# Mutational analysis of a nanobody designed against 7,8-dihydroneopterin aldolase

An aspartate in a surface loop was the most distinctive residue of the site on the target, 7,8-dihydroneopterin aldolase from an unclassified Candidatus Peregrinibacteria organism. In the starting model it lay between a lysine and an arginine of the binder, a 126-residue nanobody. All structures and effects described here came from computational prediction, and none was confirmed by experiment.

Target sequence: MDTIHIEDLMLSTCIGITDEERSKPQTVKISVWLRTDISKAAKTDDINDTIDYAEVAKQIQILGKQERKTIERFAEDISQMILQKFDTNDVSVSVRKYCLEETDSVAITIHRSLTS

Starting nanobody sequence: QVQLVESGGGLVQAGDSLRLSCAASGRDSSIKAAGWFRQALGKEREFVAVISWNKPYTYYTDSVKGRFTISRDNAKNTVYLQMNSLKPEDTAVYYCARSTSRNFVYLTPSEQYDYWGQGTQVTVSS

Residues were numbered sequentially along each chain, rather than by an antibody scheme. The aspartate, target D87, formed salt bridges with binder K32 in CDR1 and R102 in CDR3. CDR2 met the target between L83 and N89, while CDR3 spanned this stretch and another running from I47 to E55. Each candidate carried mutations made on the parent, the best nanobody up to that point.

## 1. F104D, V105Q and Y106R

In CDR3, F104 and V105 lay against target K85 and F86 and formed backbone hydrogen bonds with K85, while Y106 bonded to target D52. The candidate scored far below the parent and was discarded. It had no reliable pose, so the cause was uncertain, although replacing a largely hydrophobic patch with polar and charged groups plausibly disrupted packing.

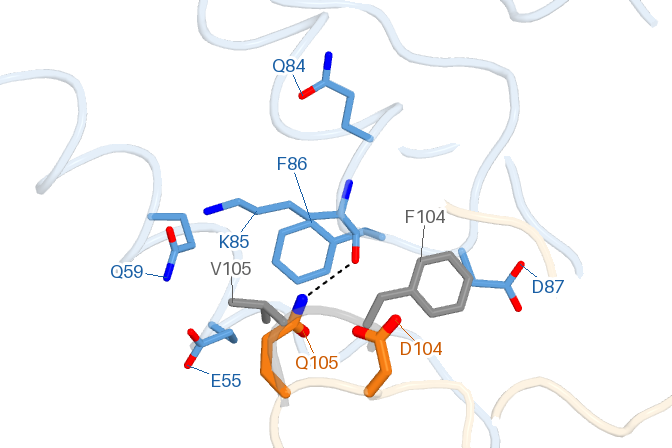
Binder V105Q and F104D beside target E55, K85, F86 and D87, with old side chains in gray, new ones in orange and target residues in blue. These views use one predicted model apiece and draw its polar contacts as dashes; a bond that most other predictions lack is treated as absent in the text.

## 2. Y57K, S101A and R102T

Y57 in CDR2 rested on target Q84 and K85. In CDR3, S101 hydrogen-bonded to target N48, and R102 bonded to T36 and the backbones of D37, N48, D49 and D87. Predicted binding was much weaker, and the parent was kept. The nanobody could not be placed with confidence; loss of the arginine's network was a likely contributor, but was not isolated.

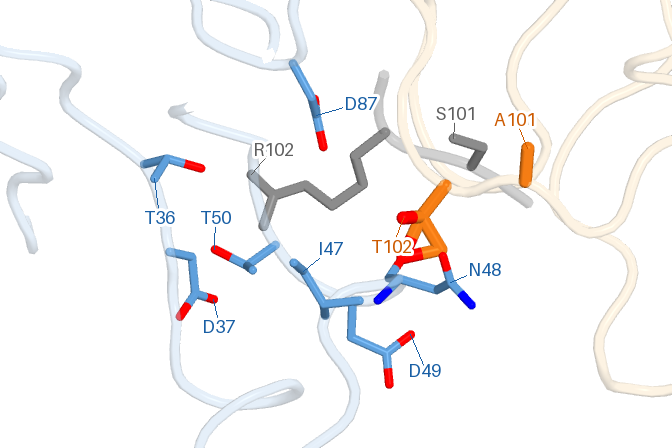
Binder R102T and S101A near target T36, N48, D49 and D87.

## 3. R102Q

This mutation changed only the CDR3 arginine linking target D87 with T36 and D37. The modelled interaction got weaker, so arginine stayed. Glutamine preserved the backbone pairing with target N48 and D87 but lost the salt bridge and the bonds to T36 and D37. This acidic pocket apparently favored arginine's reach and positive charge.

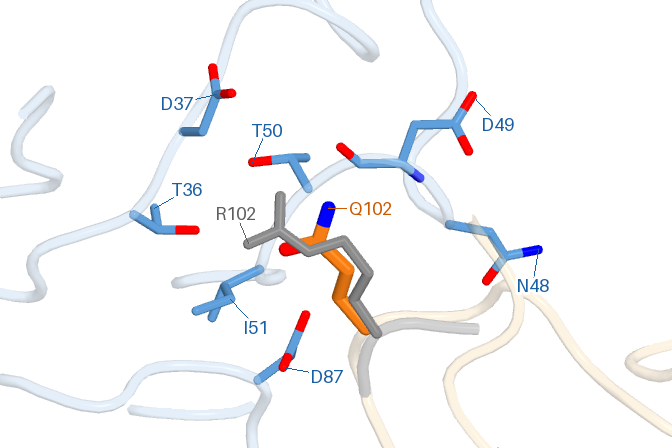
Binder R102Q among target T36, D37, D49 and D87.

## 4. S101R, R102E and F104Y

These mutations altered the CDR3 serine on target N48, the arginine on D87 and the phenylalanine on K85 and F86. Scoring far below the parent, the candidate was dropped. No dependable pose emerged. Glutamate was probably repelled by the target's aspartates, though the other mutations may have contributed.

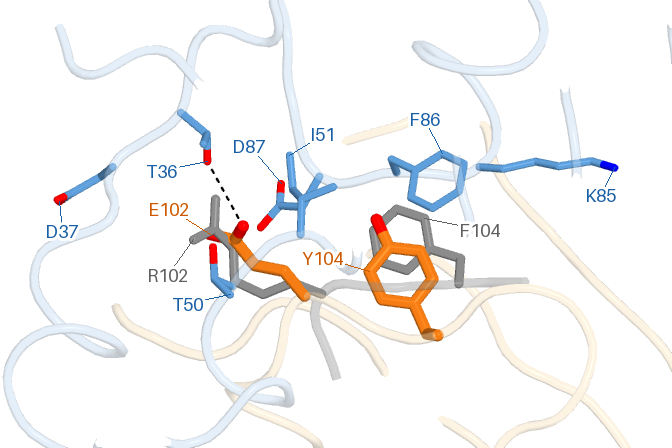
Binder R102E and F104Y with target D37, K85, F86 and D87.

## 5. F104K and Q112Y

F104 covered target K85, F86 and D87, whereas Q112, later in CDR3, only grazed N48. The candidate was predicted to bind much more weakly and was set aside. Its placement was unresolved, but trading an aromatic ring for a positive charge beside target K85 offered a plausible explanation.

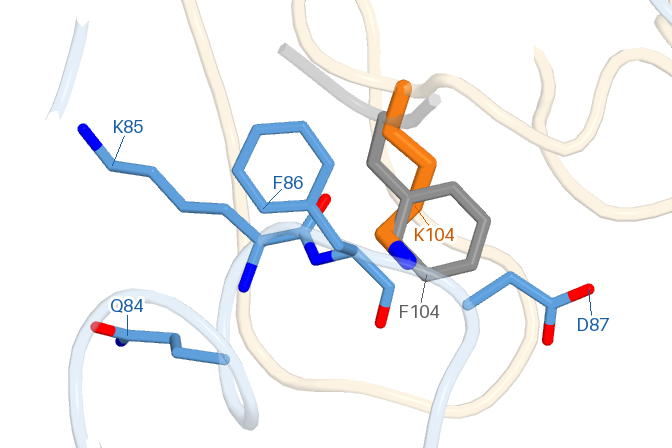
Binder F104K beside target Q84, K85, F86 and D87.

## 6. S30Q, R102Y and F104Y

S30 in CDR1 scarcely reached target K40, while R102 and F104 both contacted D87. Together the mutations were expected to hurt, and the parent remained. Q30 gained a hydrogen bond to target K40, and Y104 gained one to D87. Y102 packed along target D49 to I51 without arginine's salt bridge or side-chain hydrogen bonds, a loss that seemed to outweigh the gains.

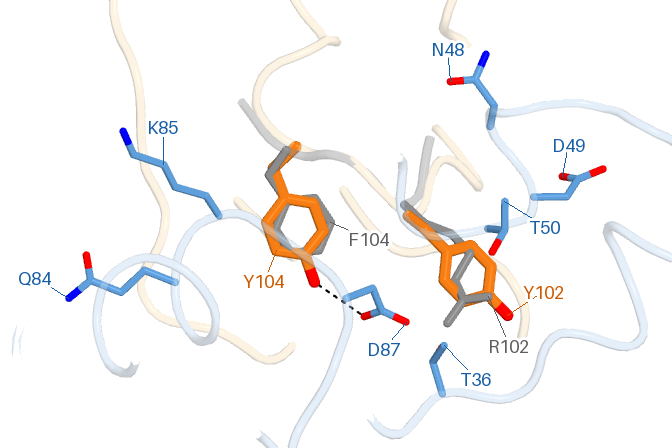
Binder R102Y and F104Y near target T36, D49, T50, K85 and D87.

## 7. N103I

N103 in CDR3 hydrogen-bonded to the target backbone at I47, T50 and D52 and nestled against I51 and F86. With isoleucine, predicted binding was far weaker, so asparagine was retained. The model yielded no trustworthy pose. A branched hydrocarbon cannot replace an amide's hydrogen bonds, which suggested that they anchored the loop.

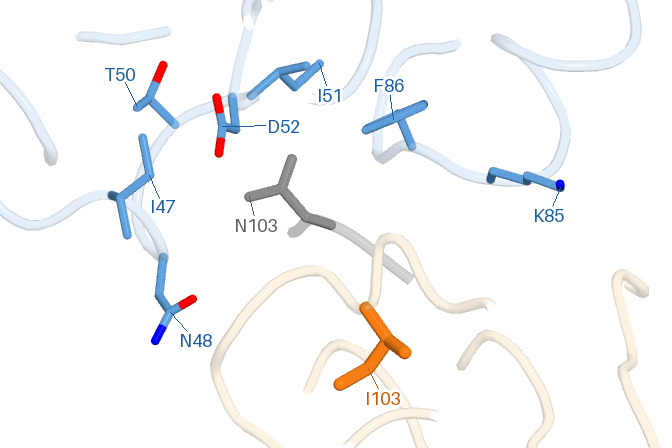
Binder N103I, laid onto the parent's pose, among target I47, T50, D52 and F86.

## 8. Y57G, N103T and V105P

Y57 leaned on target Q84 and K85, N103 held the backbone around T50, and V105 touched E55, K85 and F86. The modelled interaction got much weaker, and nothing was carried forward. G57 hardly reached the target, T103 packed without the asparagine's hydrogen bonds, and P105, lacking an amide hydrogen, lost the backbone bond to target K85. Threonine was probably too short to substitute, although the effects could not be separated.

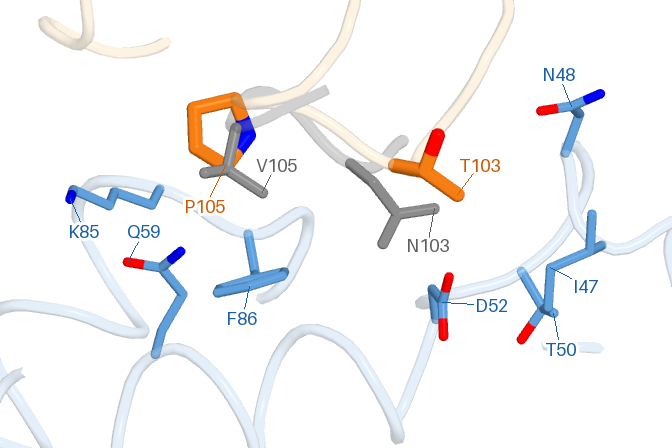
Binder N103T and V105P with target I47, T50, D52, K85 and F86.

## 9. P56D

P56 in CDR2 had no persistent contact with the target. This candidate scored above the parent and replaced it. D56 merely brushed target Q84, and binder Y106 lost its hydrogen bond to target D52, so the contacts did not explain the gain. Removing proline may have relaxed the loop.

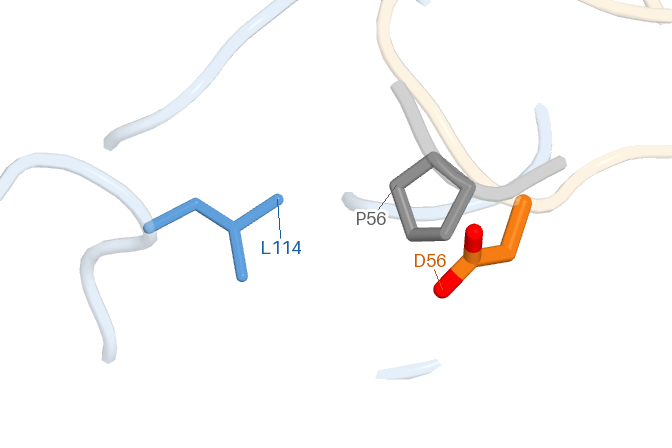
Binder P56D near target L114.

## 10. Y57S, S101A and F104W

In the new parent, Y57 lay on target Q84 and K85, S101 bonded to N48, and F104 covered K85 to D87. Predicted binding was much weaker, and the combination was rejected. W104 kept the phenylalanine's contacts, but S57 lost target K85 and A101 lost N48. Binder K55 also released the target backbone at L83 and T88. New contacts from binder N54 apparently failed to compensate.

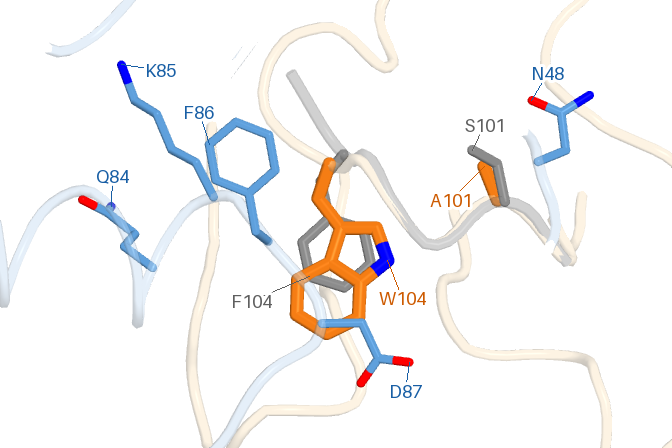
Binder F104W and S101A beside target N48, K85, F86 and D87.

## 11. K55R and V105P

K55 in CDR2 hydrogen-bonded to target N89 and the backbones of L83 and T88, while V105 touched E55, Q59, K85 and F86. The candidate was predicted to bind more tightly and became the parent. R55 kept the lysine's bonds and added a salt bridge to target D87 and a hydrogen bond to the F86 backbone. Binder D56 and Y106 gained bonds to target Q84 and D52, respectively. P105 retained most of valine's packing but lost the backbone bond. Arginine's broader hydrogen-bonding group was the likelier benefit, though neither mutation was tested alone.

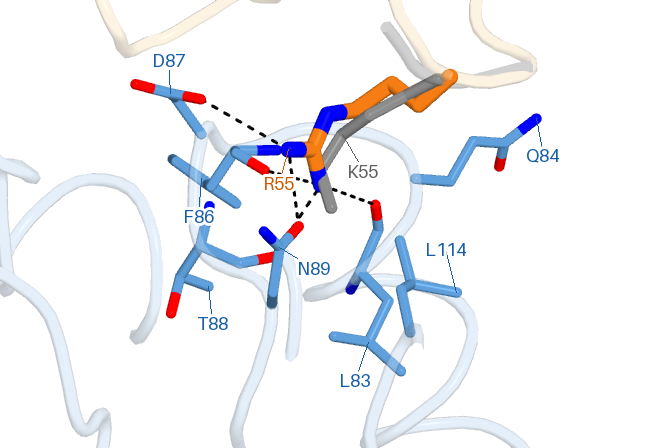
Binder K55R among target L83, F86, D87, T88 and N89.

## 12. Q112K

In this parent, Q112 of CDR3 hydrogen-bonded to target N48. Lysine was expected to hurt and was not adopted. It made no lasting contact, and the bonds from binder S101 to target N48 and from binder N103 to target I47 also disappeared. Glutamine may have steadied this edge of the interface in that parent.

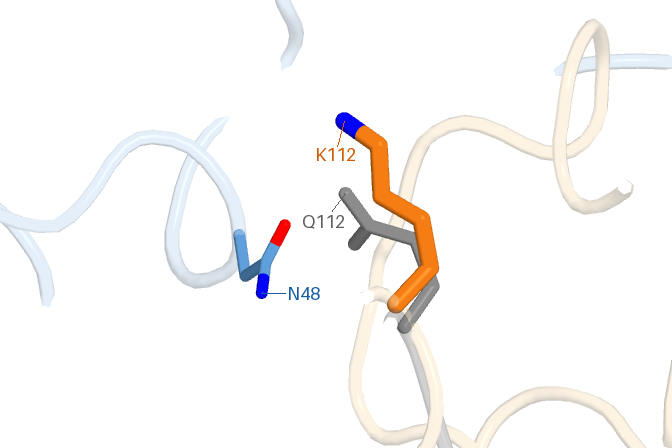
Binder Q112K near target N48.

## 13. Y57E, N103D and F104S

Y57 and F104 both rested on target K85, and N103 bonded to the backbone at I47, T50 and D52. The candidate scored far below the parent, which was kept. No convincing pose was found. Removing the aromatic rings and placing a negative charge beside target D52 could each have contributed.

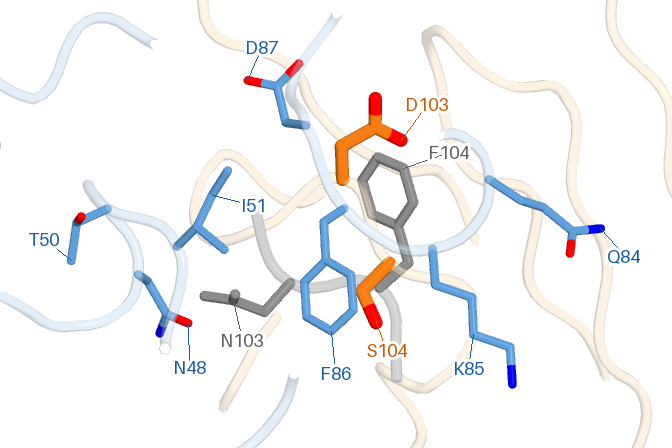
Binder N103D and F104S, laid onto the parent's pose, near target T50, I51, K85 and F86.

## 14. D56G and N103D

D56 in CDR2 made a backbone hydrogen bond with target Q84, and N103 sat against I51, D52 and F86. The modelled interaction got far weaker, leaving the parent unchanged. Although the pose was indeterminate, aspartate's side chain cannot donate hydrogen bonds as asparagine's does, an explanation consistent with the other replacements of N103. Glycine may also have loosened CDR2.

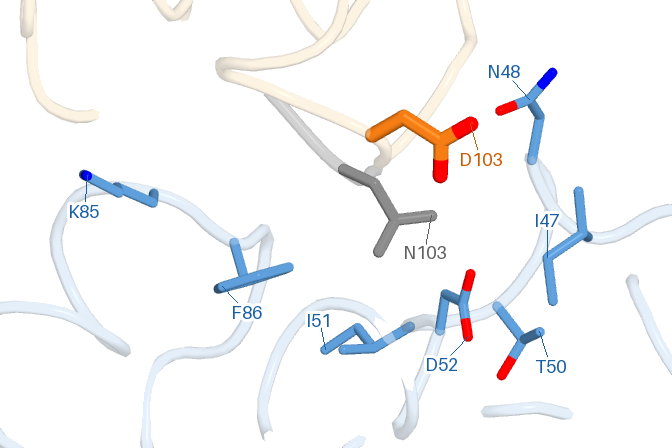
Binder N103D, laid onto the parent's pose, among target I47, T50, I51 and D52.

## 15. Y106T, P109G and Q112K

Within CDR3, Y106 touched target I47 and E55 and bonded to D52, P109 had no stable contact, and Q112 bonded to N48. Predicted binding was stronger, and the candidate became the parent. T106 touched only target E55, G109 made no steady contact, and K112 skimmed I47 and N48, so the contacts did not account for the gain. Because Q112K alone had scored below the same parent, Y106T or P109G presumably helped, perhaps by letting the loop settle differently.

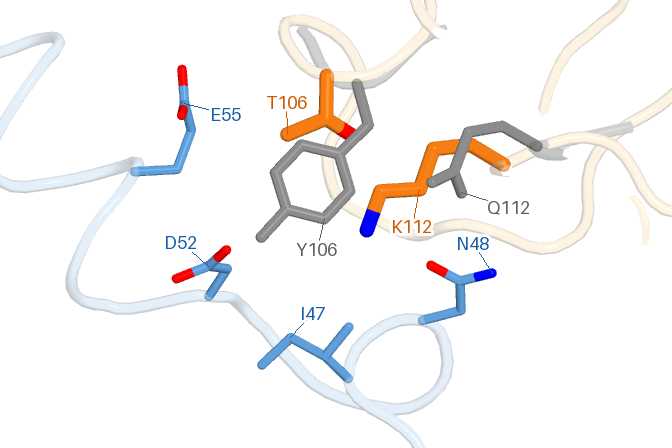
Binder Y106T and Q112K with target I47, N48, D52 and E55.

## 16. W53I and G109A

Neither W53 in CDR2 nor G109 in CDR3 consistently touched the target. Predicted binding was essentially unchanged, and the parent was retained. The replacements likewise made no steady contact, which probably explained the tolerance.

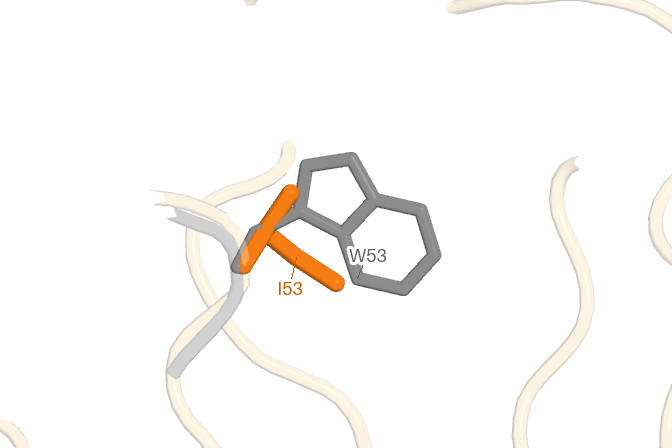
Binder W53I, with no target residue close enough to be drawn.

## The final design and the preferences of the site

The best design was candidate 15, which carried K55R, P56D, V105P, Y106T, P109G and Q112K. It scored far above the starting nanobody, and its interface was predicted with confidence.

Final nanobody sequence: QVQLVESGGGLVQAGDSLRLSCAASGRDSSIKAAGWFRQALGKEREFVAVISWNRDYTYYTDSVKGRFTISRDNAKNTVYLQMNSLKPEDTAVYYCARSTSRNFPTLTGSEKYDYWGQGTQVTVSS

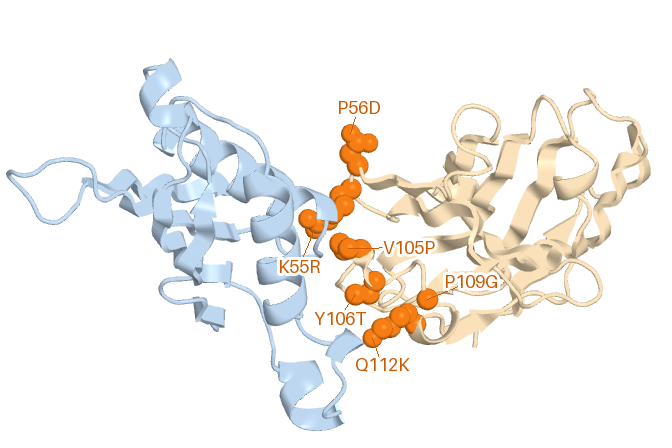
The whole final complex, with the target in pale blue, the binder in pale orange and side chains that differ from the start as orange spheres.

The predictions favored a binder that surrounded target D87 with positive groups, supplied by K32, R55 and R102, and that hydrogen-bonded to the target's exposed backbone. At the center of CDR3, they preferred arginine at position 102 for the acidic pocket and asparagine at 103 for the backbone from target I47 to D52. Aromatic side chains at binder positions 57 and 104 and a compact nonpolar residue at 105 suited the surface around target K85. Aspartate was preferred to proline at binder position 56, whereas 53 and 109 tolerated change and 106 did not need a ring.

The predictions argued most directly against replacing binder R102 or N103, since every candidate that did so scored below its parent. They also disfavored small or charged residues at binder positions 57 and 104, although that evidence came only from combined mutations.